# An antibody Fv against a gamma carbonic anhydrase family protein

A tryptophan, the bulkiest of the amino acids, sits in a loop of the site considered here, in company with prolines, glycines and charged side chains. The target was a gamma carbonic anhydrase family protein from Actinomycetes, and the binder an antibody Fv. Every structure and binding effect described here was computed, and none was measured.

Target sequence: MLTAEDGEVRTGANVVVMENALIRGRGRHPAVLGDAVLIGPHAHINGATVEDEVFVATGVSMFPGAVAGTGSELRINSVLHVNSRLLPGVVVPIGWVAVGDPAELYSPDRHAEIWEIQRALDFEGTVYGVPADTPMRTIMARQADYYAAHLYDRRHAGR

Starting heavy (VH) and light (VL) sequences: VH: QVQLQQSGAELMNPGASVKISCKSTGYPIKYNKMEWVKQRPGHGLEWMGEIVAGFGEINHNEKFKGKAIFTADASSNTAYMELSSLTSEDSAVYYCARPRGGRFAGLDYWGQGTLVTVSA VL: DVLMTQTPLSLPVSLGDQASISCRSSQTLLDFYGMNNLEWYLQKPGQSPKLLIYKASFRYSGVPDRVSGSGSGTDFTLKISRVEAEDLGVYYCFQTFNYPYTFGGGTKLEIK

Folding the sequences together gives this model.
Amino acid sequence: MLTAEDGEVRTGANVVVMENALIRGRGRHPAVLGDAVLIGPHAHINGATVEDEVFVATGVSMFPGAVAGTGSELRINSVLHVNSRLLPGVVVPIGWVAVGDPAELYSPDRHAEIWEIQRALDFEGTVYGVPADTPMRTIMARQADYYAAHLYDRRHAGR
Amino acid sequence: QVQLQQSGAELMNPGASVKISCKSTGYPIKYNKMEWVKQRPGHGLEWMGEIVAGFGEINHNEKFKGKAIFTADASSNTAYMELSSLTSEDSAVYYCARPRGGRFAGLDYWGQGTLVTVSA
Amino acid sequence: DVLMTQTPLSLPVSLGDQASISCRSSQTLLDFYGMNNLEWYLQKPGQSPKLLIYKASFRYSGVPDRVSGSGSGTDFTLKISRVEAEDLGVYYCFQTFNYPYTFGGGTKLEIK
Repeated sequence: MLTAEDGEVRTGANVVVMENALIRGRGRHPAVLGDAVLIGPHAHINGATVEDEVFVATGVSMFPGAVAGTGSELRINSVLHVNSRLLPGVVVPIGWVAVGDPAELYSPDRHAEIWEIQRALDFEGTVYGVPADTPMRTIMARQADYYAAHLYDRRHAGR
Repeated sequence: QVQLQQSGAELMNPGASVKISCKSTGYPIKYNKMEWVKQRPGHGLEWMGEIVAGFGEINHNEKFKGKAIFTADASSNTAYMELSSLTSEDSAVYYCARPRGGRFAGLDYWGQGTLVTVSA
Repeated sequence: DVLMTQTPLSLPVSLGDQASISCRSSQTLLDFYGMNNLEWYLQKPGQSPKLLIYKASFRYSGVPDRVSGSGSGTDFTLKISRVEAEDLGVYYCFQTFNYPYTFGGGTKLEIK
């Protein structure tokens, strides 16, 4: 499903999008897919750039501001984190997290190392539009208002 | 833009070991695949295996398991293949090759080949 | 292992002829994503192999239009519509669907 709630979605030629994949634009972070791209089932491309000849496997998550460089391969259930960039041809192992610019790759059990890099990438500002360390109550109130403003859009698109 | 430069020809005695290097210029090899291919005179091409530098994923052709060891040094941008217990069957040209990446690309970058000759 | 059978082993031609090379795999190369994991390479004497075609039918950058790939599943064909001197050499098909990856035995394209 392609959606551009408050951001653009653009695609090149020869793009394949498989079942239950979600591609969404996000404000200052459009979703951009190059040429000869495969987006596997259940993948979530959220305000991210997928350059030419990238393979995005089943269940991959790409966060806003992320860039998968030409010819990179994101294997099943891997993650390309917020504002992180894969250099061309990089292979991300099954279930691993790619984080940073340029990205380093961590197995998911290395949470502390992933977190230290992620904290510097302005997740809250990029994803929620709030300063770092904003209380969750405030974030959720803001998110509830955002989705309430789009109720008519979802109701009509869901028909 | 990627260029692969292999080490020079080797003349080896039976039972010895040899280590072939493949230096990449252009994009880093870290987290990238490197393939190794054998070509004996009068025989075709034969895939030996691959390595992904950085986290050390190795996939062997079972035929070469125990014969060939793949390593890589991301800091020097160089991949290596070591052949052990050399016999005349190991006399061949060995190539490193690097796919552009992903499942949509072929092996578009090849080294010049390294001739290994094992004396009888 | 996936067996890759190329025919013919040798293909003598005159310049300007059409040429057709067959590659057959012992099992389907069509993956879950609908892609045929088959490549074609040309090796000229004294040179490394060069990629011509990937995913059965996509022409690599710089490969002339007279060279084309076709086929799906187990049967694949490389065609050259008008053979030129630069097309002479040994052609290999190569599958990357299942480990170990395997080459065909090669087809030598040579002058009659």

Numbering runs sequentially along each chain. Binder residues are marked heavy or light, and all others belong to the target.

## The initial contacts of the heavy and light loops

The variant carrying heavy Y31T + heavy N32W + light Y33F was predicted to bind far more weakly than the starting design, and yielded no reliable structure of the complex. Originally, in CDR-H1, heavy Tyr31 had lain against target Val90, Glu104 and Leu105, hydrogen bonding to the latter two, while heavy Asn32 touched Gly89. Light Tyr33, in CDR-L1, had covered Met18, Leu38, Gly40, Pro41 and Phe55. Threonine lacks tyrosine's reach, tryptophan adds bulk and phenylalanine has no hydroxyl, but their effects could not be separated.

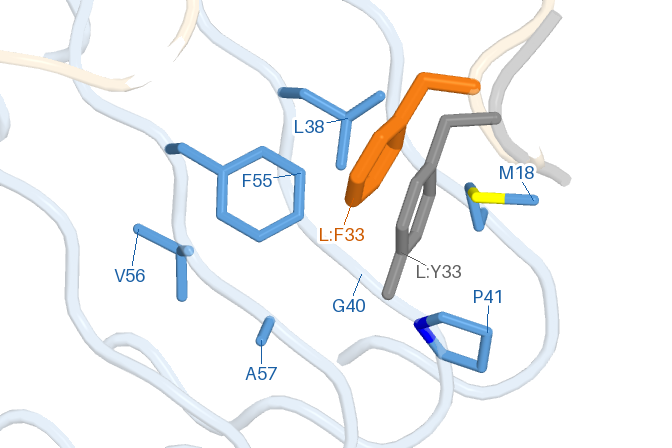
Light Y33F, laid onto the earlier pose near target Met18, Leu38 and Phe55, with the old side chain gray, the new one orange and target residues blue. Only one of the repeated predictions is pictured each time, with dashes for its possible hydrogen bonds; some don't hold up in repeat predictions, and the text doesn't count them.

With heavy N32Y + heavy K33P + heavy R103Y + heavy F104N, modelled binding was far worse than that of the starting design, and the Fv had no well-defined position. Heavy Lys33, in CDR-H1, had formed a salt bridge with target Glu73, which proline cannot do. In CDR-H3, heavy Arg103 had only grazed Glu73, whereas heavy Phe104 had rested on Ala36, Glu53 and Phe55. The lost charges, stiffer backbone or reduced nonpolar surface could each have contributed.

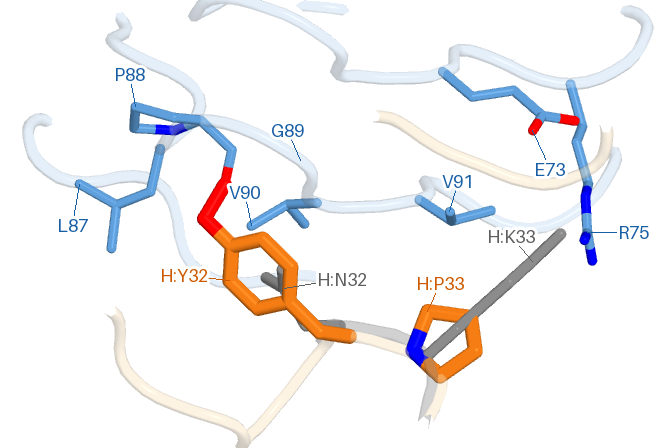
Heavy N32Y + heavy K33P, with target Glu73, Arg75, Gly89 and Val91.

Heavy F104V probably made no real difference to predicted affinity and was not kept. Valine gave up target Ala36 but still met Glu53 and Phe55, suggesting that a smaller hydrophobic group sufficed in this setting.

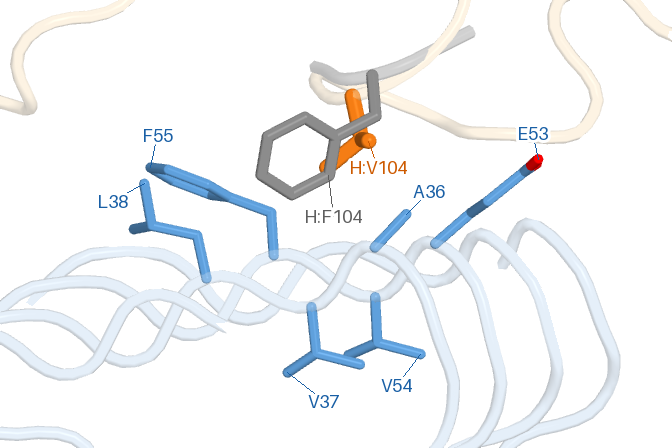
Heavy F104V, with target Ala36, Glu53 and Phe55.

Heavy Y27D + heavy N32F + light Y33F appeared highly detrimental to computed binding, leaving no dependable model of the interface. Heavy Tyr27, in CDR-H1, had leaned on target Pro88, a nonpolar ring ill suited to aspartate. An aromatic residue at heavy position 32 and light Y33F both recurred here, but neither was tested alone in this background.

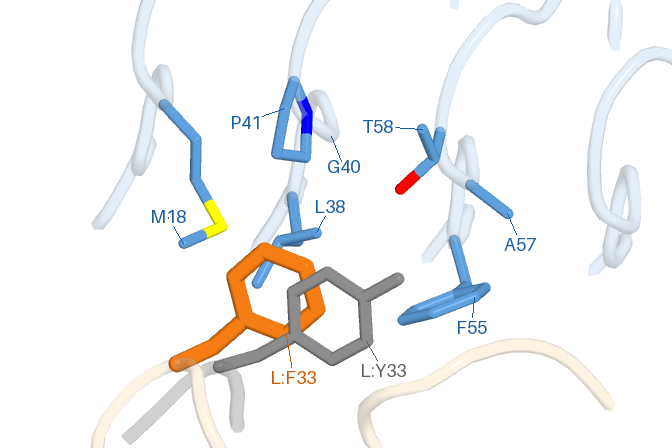
Light Y33F, laid onto the earlier pose beside target Leu38, Pro41, Phe55 and Thr58.

The binder was next changed by heavy Y27V + heavy F55N + light Y33V, and severe impairment was predicted, with no settled docking arrangement. Heavy Phe55, in CDR-H2, had contacted target Pro93, Trp96 and Leu105, a hydrophobic patch offering little to asparagine. Removing three aromatic rings together plausibly cost too much buried surface.

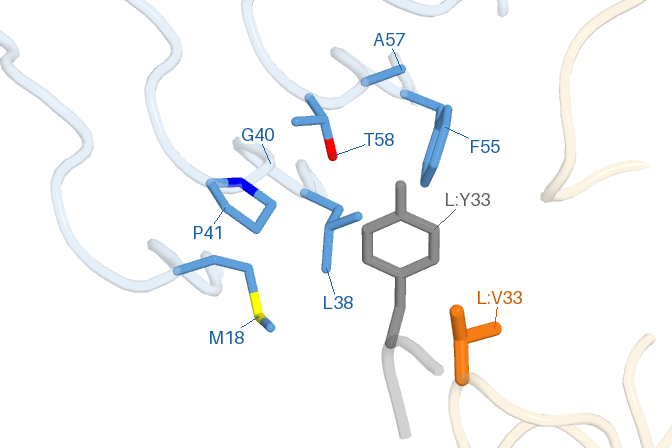
Light Y33V, with target Met18, Leu38, Pro41 and Phe55.

Heavy A53P was classed as strongly affinity-reducing in the calculations, and its placement on the target was uncertain. The original alanine made no consistent contact, so lost contacts did not explain the result. Proline restricts the backbone and may have distorted CDR-H2.

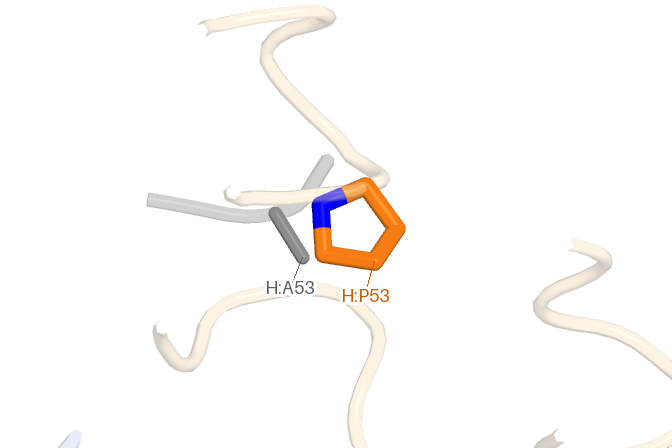
Heavy A53P, with no target residue near enough to be drawn.

## CDR-H1 and the target's Pro88 loop

The variant carrying heavy N32R was predicted to outperform the starting design and became the best design so far. Where asparagine had touched only target Gly89, arginine lay along Gly89 and Val90 and hydrogen bonded to the backbone of Pro88. Its length probably let it combine packing with hydrogen bonding. Elsewhere, heavy Arg103 settled against Glu73, while heavy Tyr27 and heavy Pro28 left Pro88 and Leu87.

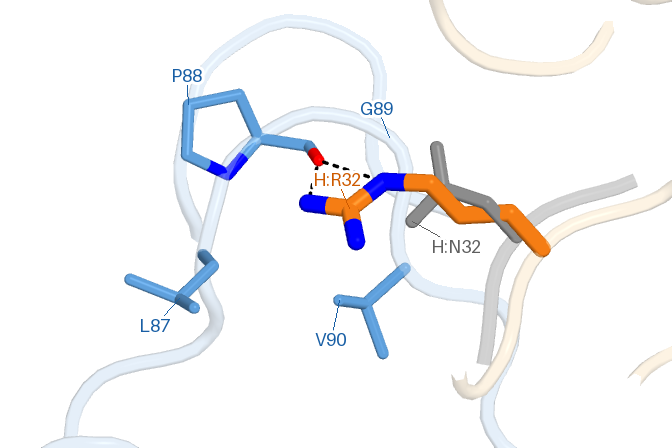
Heavy N32R, with target Pro88, Gly89 and Val90.

For heavy Y31A, modelled binding was far worse than that of the best design so far. Alanine preserved the backbone hydrogen bond to target Val91 but lost the packing on Val90, Glu104 and Leu105 and the hydrogen bonds to Glu104 and the Leu105 backbone. More distant contacts also disappeared, including that of light Phe32 with Pro41. This single substitution suggested that the tyrosine side chain helped seat the whole Fv.

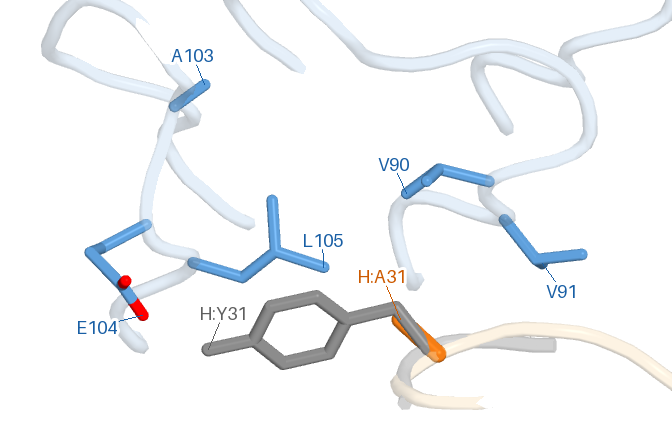
Heavy Y31A, with target Val90, Val91, Glu104 and Leu105.

## CDR-H2 and CDR-H3 at the Trp96 and Glu53 surfaces

Heavy V52I + heavy F55V + heavy G101Y gave a probable gain in predicted affinity, and all three were carried forward. In CDR-H2, the longer heavy Ile52 reached target Val91, which valine had not steadily touched, and heavy Val55 retained the contacts with Pro93 and Trp96. In CDR-H3, heavy Gly101 had barely brushed Gly71 and Gly89, whereas tyrosine packed on Glu53 and Gly71 and hydrogen bonded to Glu53. Filling that space was a plausible benefit, although no substitution was isolated.

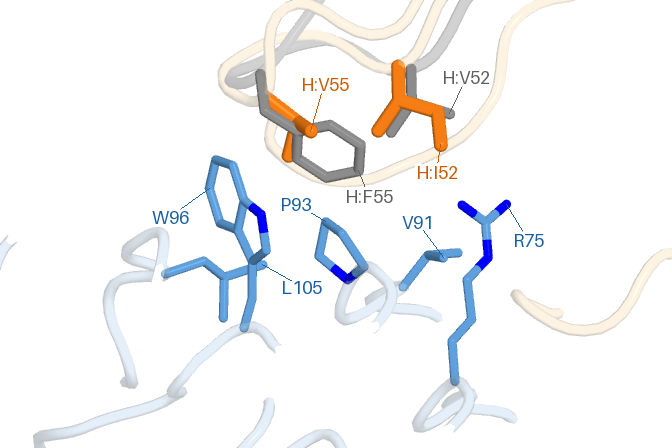
Heavy F55V + heavy V52I, with target Val91, Pro93 and Trp96.

Heavy Y101F + heavy R103Y + heavy D108N + light N37D appeared beneficial to computed binding, and this variant became the best design so far. Heavy Phe101 lacked the hydrogen bond to target Glu53 but packed on Glu53, Thr70 and Gly71, so the hydroxyl seemed dispensable. Heavy Tyr103 kept arginine's contact with Phe55 while giving up its packing and backbone hydrogen bond with Glu73, and heavy Phe104 gained Leu38. Heavy position 108 (CDR-H3) and light position 37 (CDR-L1) had no steady target contact before or after, so any contribution from them was presumably indirect.

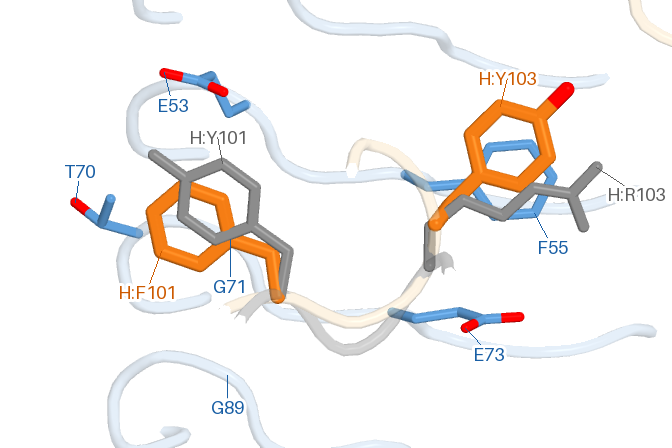
Heavy Y101F + heavy R103Y, with target Glu53, Phe55, Thr70, Gly71 and Glu73.

## Heavy position 32 and the aromatic contacts

The binder was then changed by heavy R32Q + heavy F101G + heavy Y103F + heavy F104V, and the prediction was impaired binding. Heavy Gln32 reproduced arginine's contacts, but heavy Gly101 only skimmed target Glu53 and Gly71. Heavy Phe103 shifted from Phe55 to Ala36, Leu38 and Glu53, forming a backbone hydrogen bond with Glu53, while heavy Val104 kept only Glu53. New contacts elsewhere evidently did not make up for the thinner CDR-H3 packing, although the lost arginine charge may also have mattered.

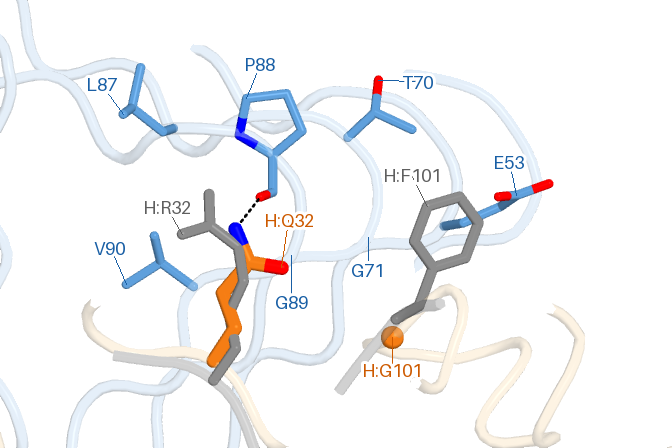
Heavy R32Q + heavy F101G, with target Glu53, Thr70, Gly71 and Pro88.

Heavy R32K + heavy F101Y + light Y33E was classed as strongly affinity-reducing in the calculations. Heavy Lys32 and heavy Tyr101 preserved their predecessors' contacts, which directed suspicion to the light chain. By this stage light Tyr33 also touched target Ala57 and hydrogen bonded to the side chain and backbone of Thr58. Glutamate retained only Met18, Leu38 and Phe55, and light Phe32 lost Pro41. A carboxylate against these nonpolar residues probably paid a large price for shedding water.

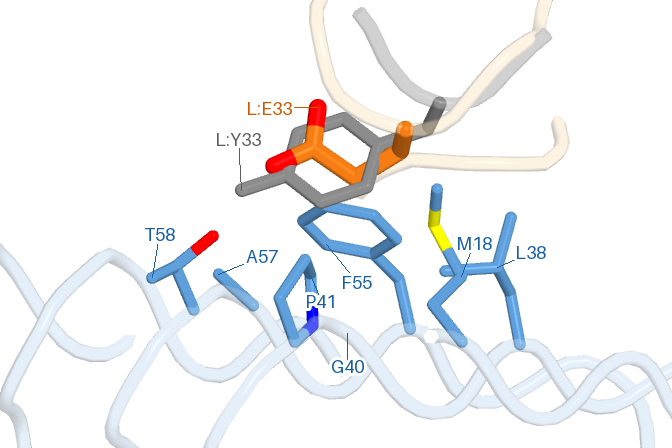
Light Y33E, with target Met18, Leu38, Phe55 and Thr58.

The variant carrying heavy R32N + heavy V55F + heavy F101G, all reversions, was predicted to fall far short of the best design so far. Heavy Asn32 again reached only target Gly89, heavy Gly101 scarcely met the surface, and heavy Phe55 made the same contacts as valine. Light Tyr33 also lost Ala57 and its hydrogen bond to the Thr58 backbone. Renewed contacts with Pro88, Leu87 and Val91 apparently could not compensate.

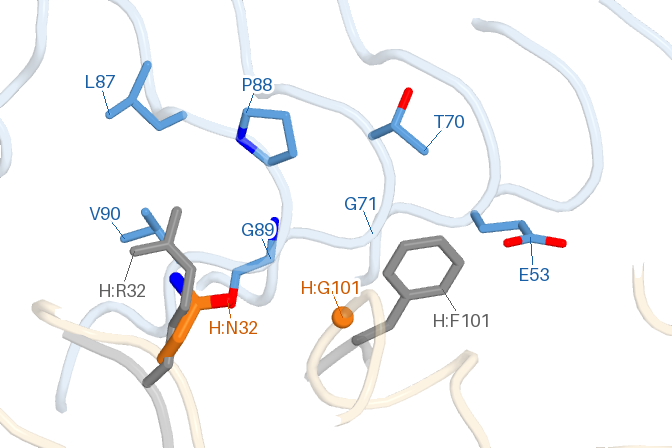
Heavy R32N + heavy F101G, with target Glu53, Gly71, Pro88 and Gly89.

For heavy R32Y, modelled binding was worse than that of the best design so far. Tyrosine kept the hydrogen bond to the target's Pro88 backbone and packed on Pro88, Gly89 and Val90, but neighbouring heavy Tyr31 lost its backbone hydrogen bond to Val91. The ring could therefore fit, though perhaps only by displacing the loop.

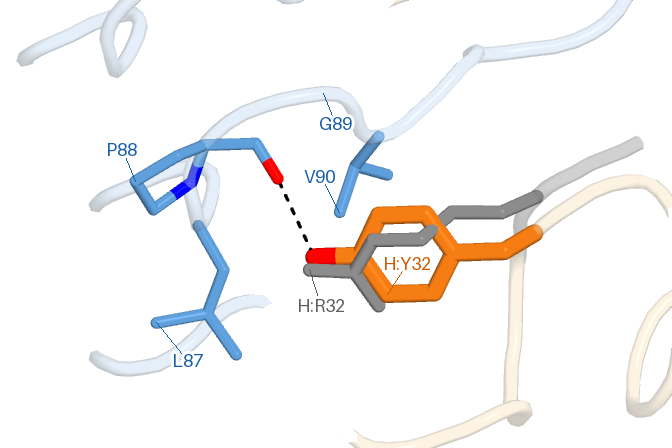
Heavy R32Y, with target Pro88, Gly89 and Val90.

Heavy Y31W + heavy F104K + light Y33D brought what was probably a large loss in predicted affinity. Heavy Trp31 kept the packing and the Val91 backbone bond, but not tyrosine's hydrogen bonds to target Glu104 and Leu105. Heavy Lys104 made no lasting contact, although phenylalanine there had touched the acidic Glu53, and light Asp33 held only Leu38. Heavy Phe101 also moved from Glu53 toward Pro88 and Gly89. Both new charges seemed poorly suited to the hydrophobic surface around Leu38 and Phe55.

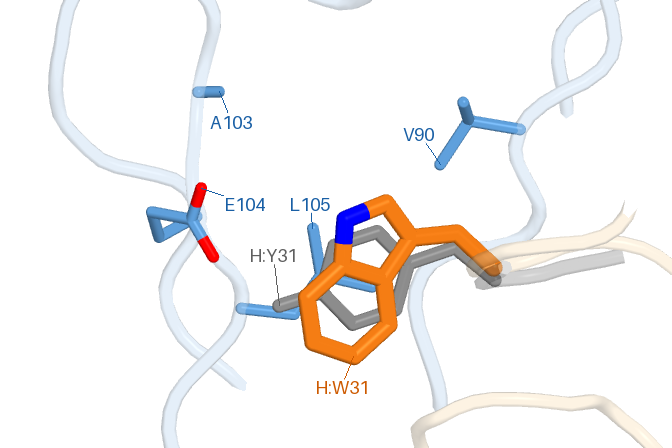
Heavy Y31W, with target Val90, Glu104 and Leu105.

## The assembled interface

The best design overall carried heavy N32R + heavy V52I + heavy F55V + heavy G101F + heavy R103Y + heavy D108N + light N37D. It was predicted to bind far better than the starting design, with a confidently modelled interface.

Final sequences: VH: QVQLQQSGAELMNPGASVKISCKSTGYPIKYRKMEWVKQRPGHGLEWMGEIIAGVGEINHNEKFKGKAIFTADASSNTAYMELSSLTSEDSAVYYCARPRFGYFAGLNYWGQGTLVTVSA VL: DVLMTQTPLSLPVSLGDQASISCRSSQTLLDFYGMNDLEWYLQKPGQSPKLLIYKASFRYSGVPDRVSGSGSGTDFTLKISRVEAEDLGVYYCFQTFNYPYTFGGGTKLEIK

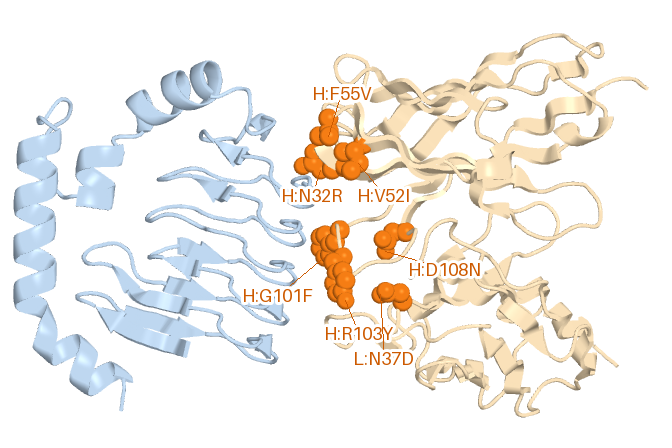
The whole final complex, with the target pale blue, the binder pale orange and side chains that differ from the start shown as orange spheres.

The predictions favored tyrosine at heavy position 31, packing on target Val90, Glu104 and Leu105 while hydrogen bonding, and arginine at heavy position 32, reaching the Pro88 backbone. Single substitutions supported both preferences. Evidence from combined substitutions favored an aromatic ring at heavy position 101 over Glu53, Thr70 and Gly71, and tyrosine at light position 33, spanning the surface from Met18 to Thr58.

Around target Phe55, the favored design placed aromatic side chains at heavy positions 103 and 104, although valine at the latter had been tolerated in the starting design. Valine at heavy position 55 sufficed against Pro93 and Trp96. Salt bridges from heavy Lys30 to Glu104 and heavy Glu57 to Arg75, and a backbone hydrogen bond from heavy Gly102 to Gly71, were present at both start and finish but went untested.

The predictions disfavored proline at heavy position 53 and trimming heavy Tyr31 to alanine. With less certainty, they also disfavored returning heavy position 101 to glycine and placing charged side chains against the nonpolar surface around target Leu38 and Phe55.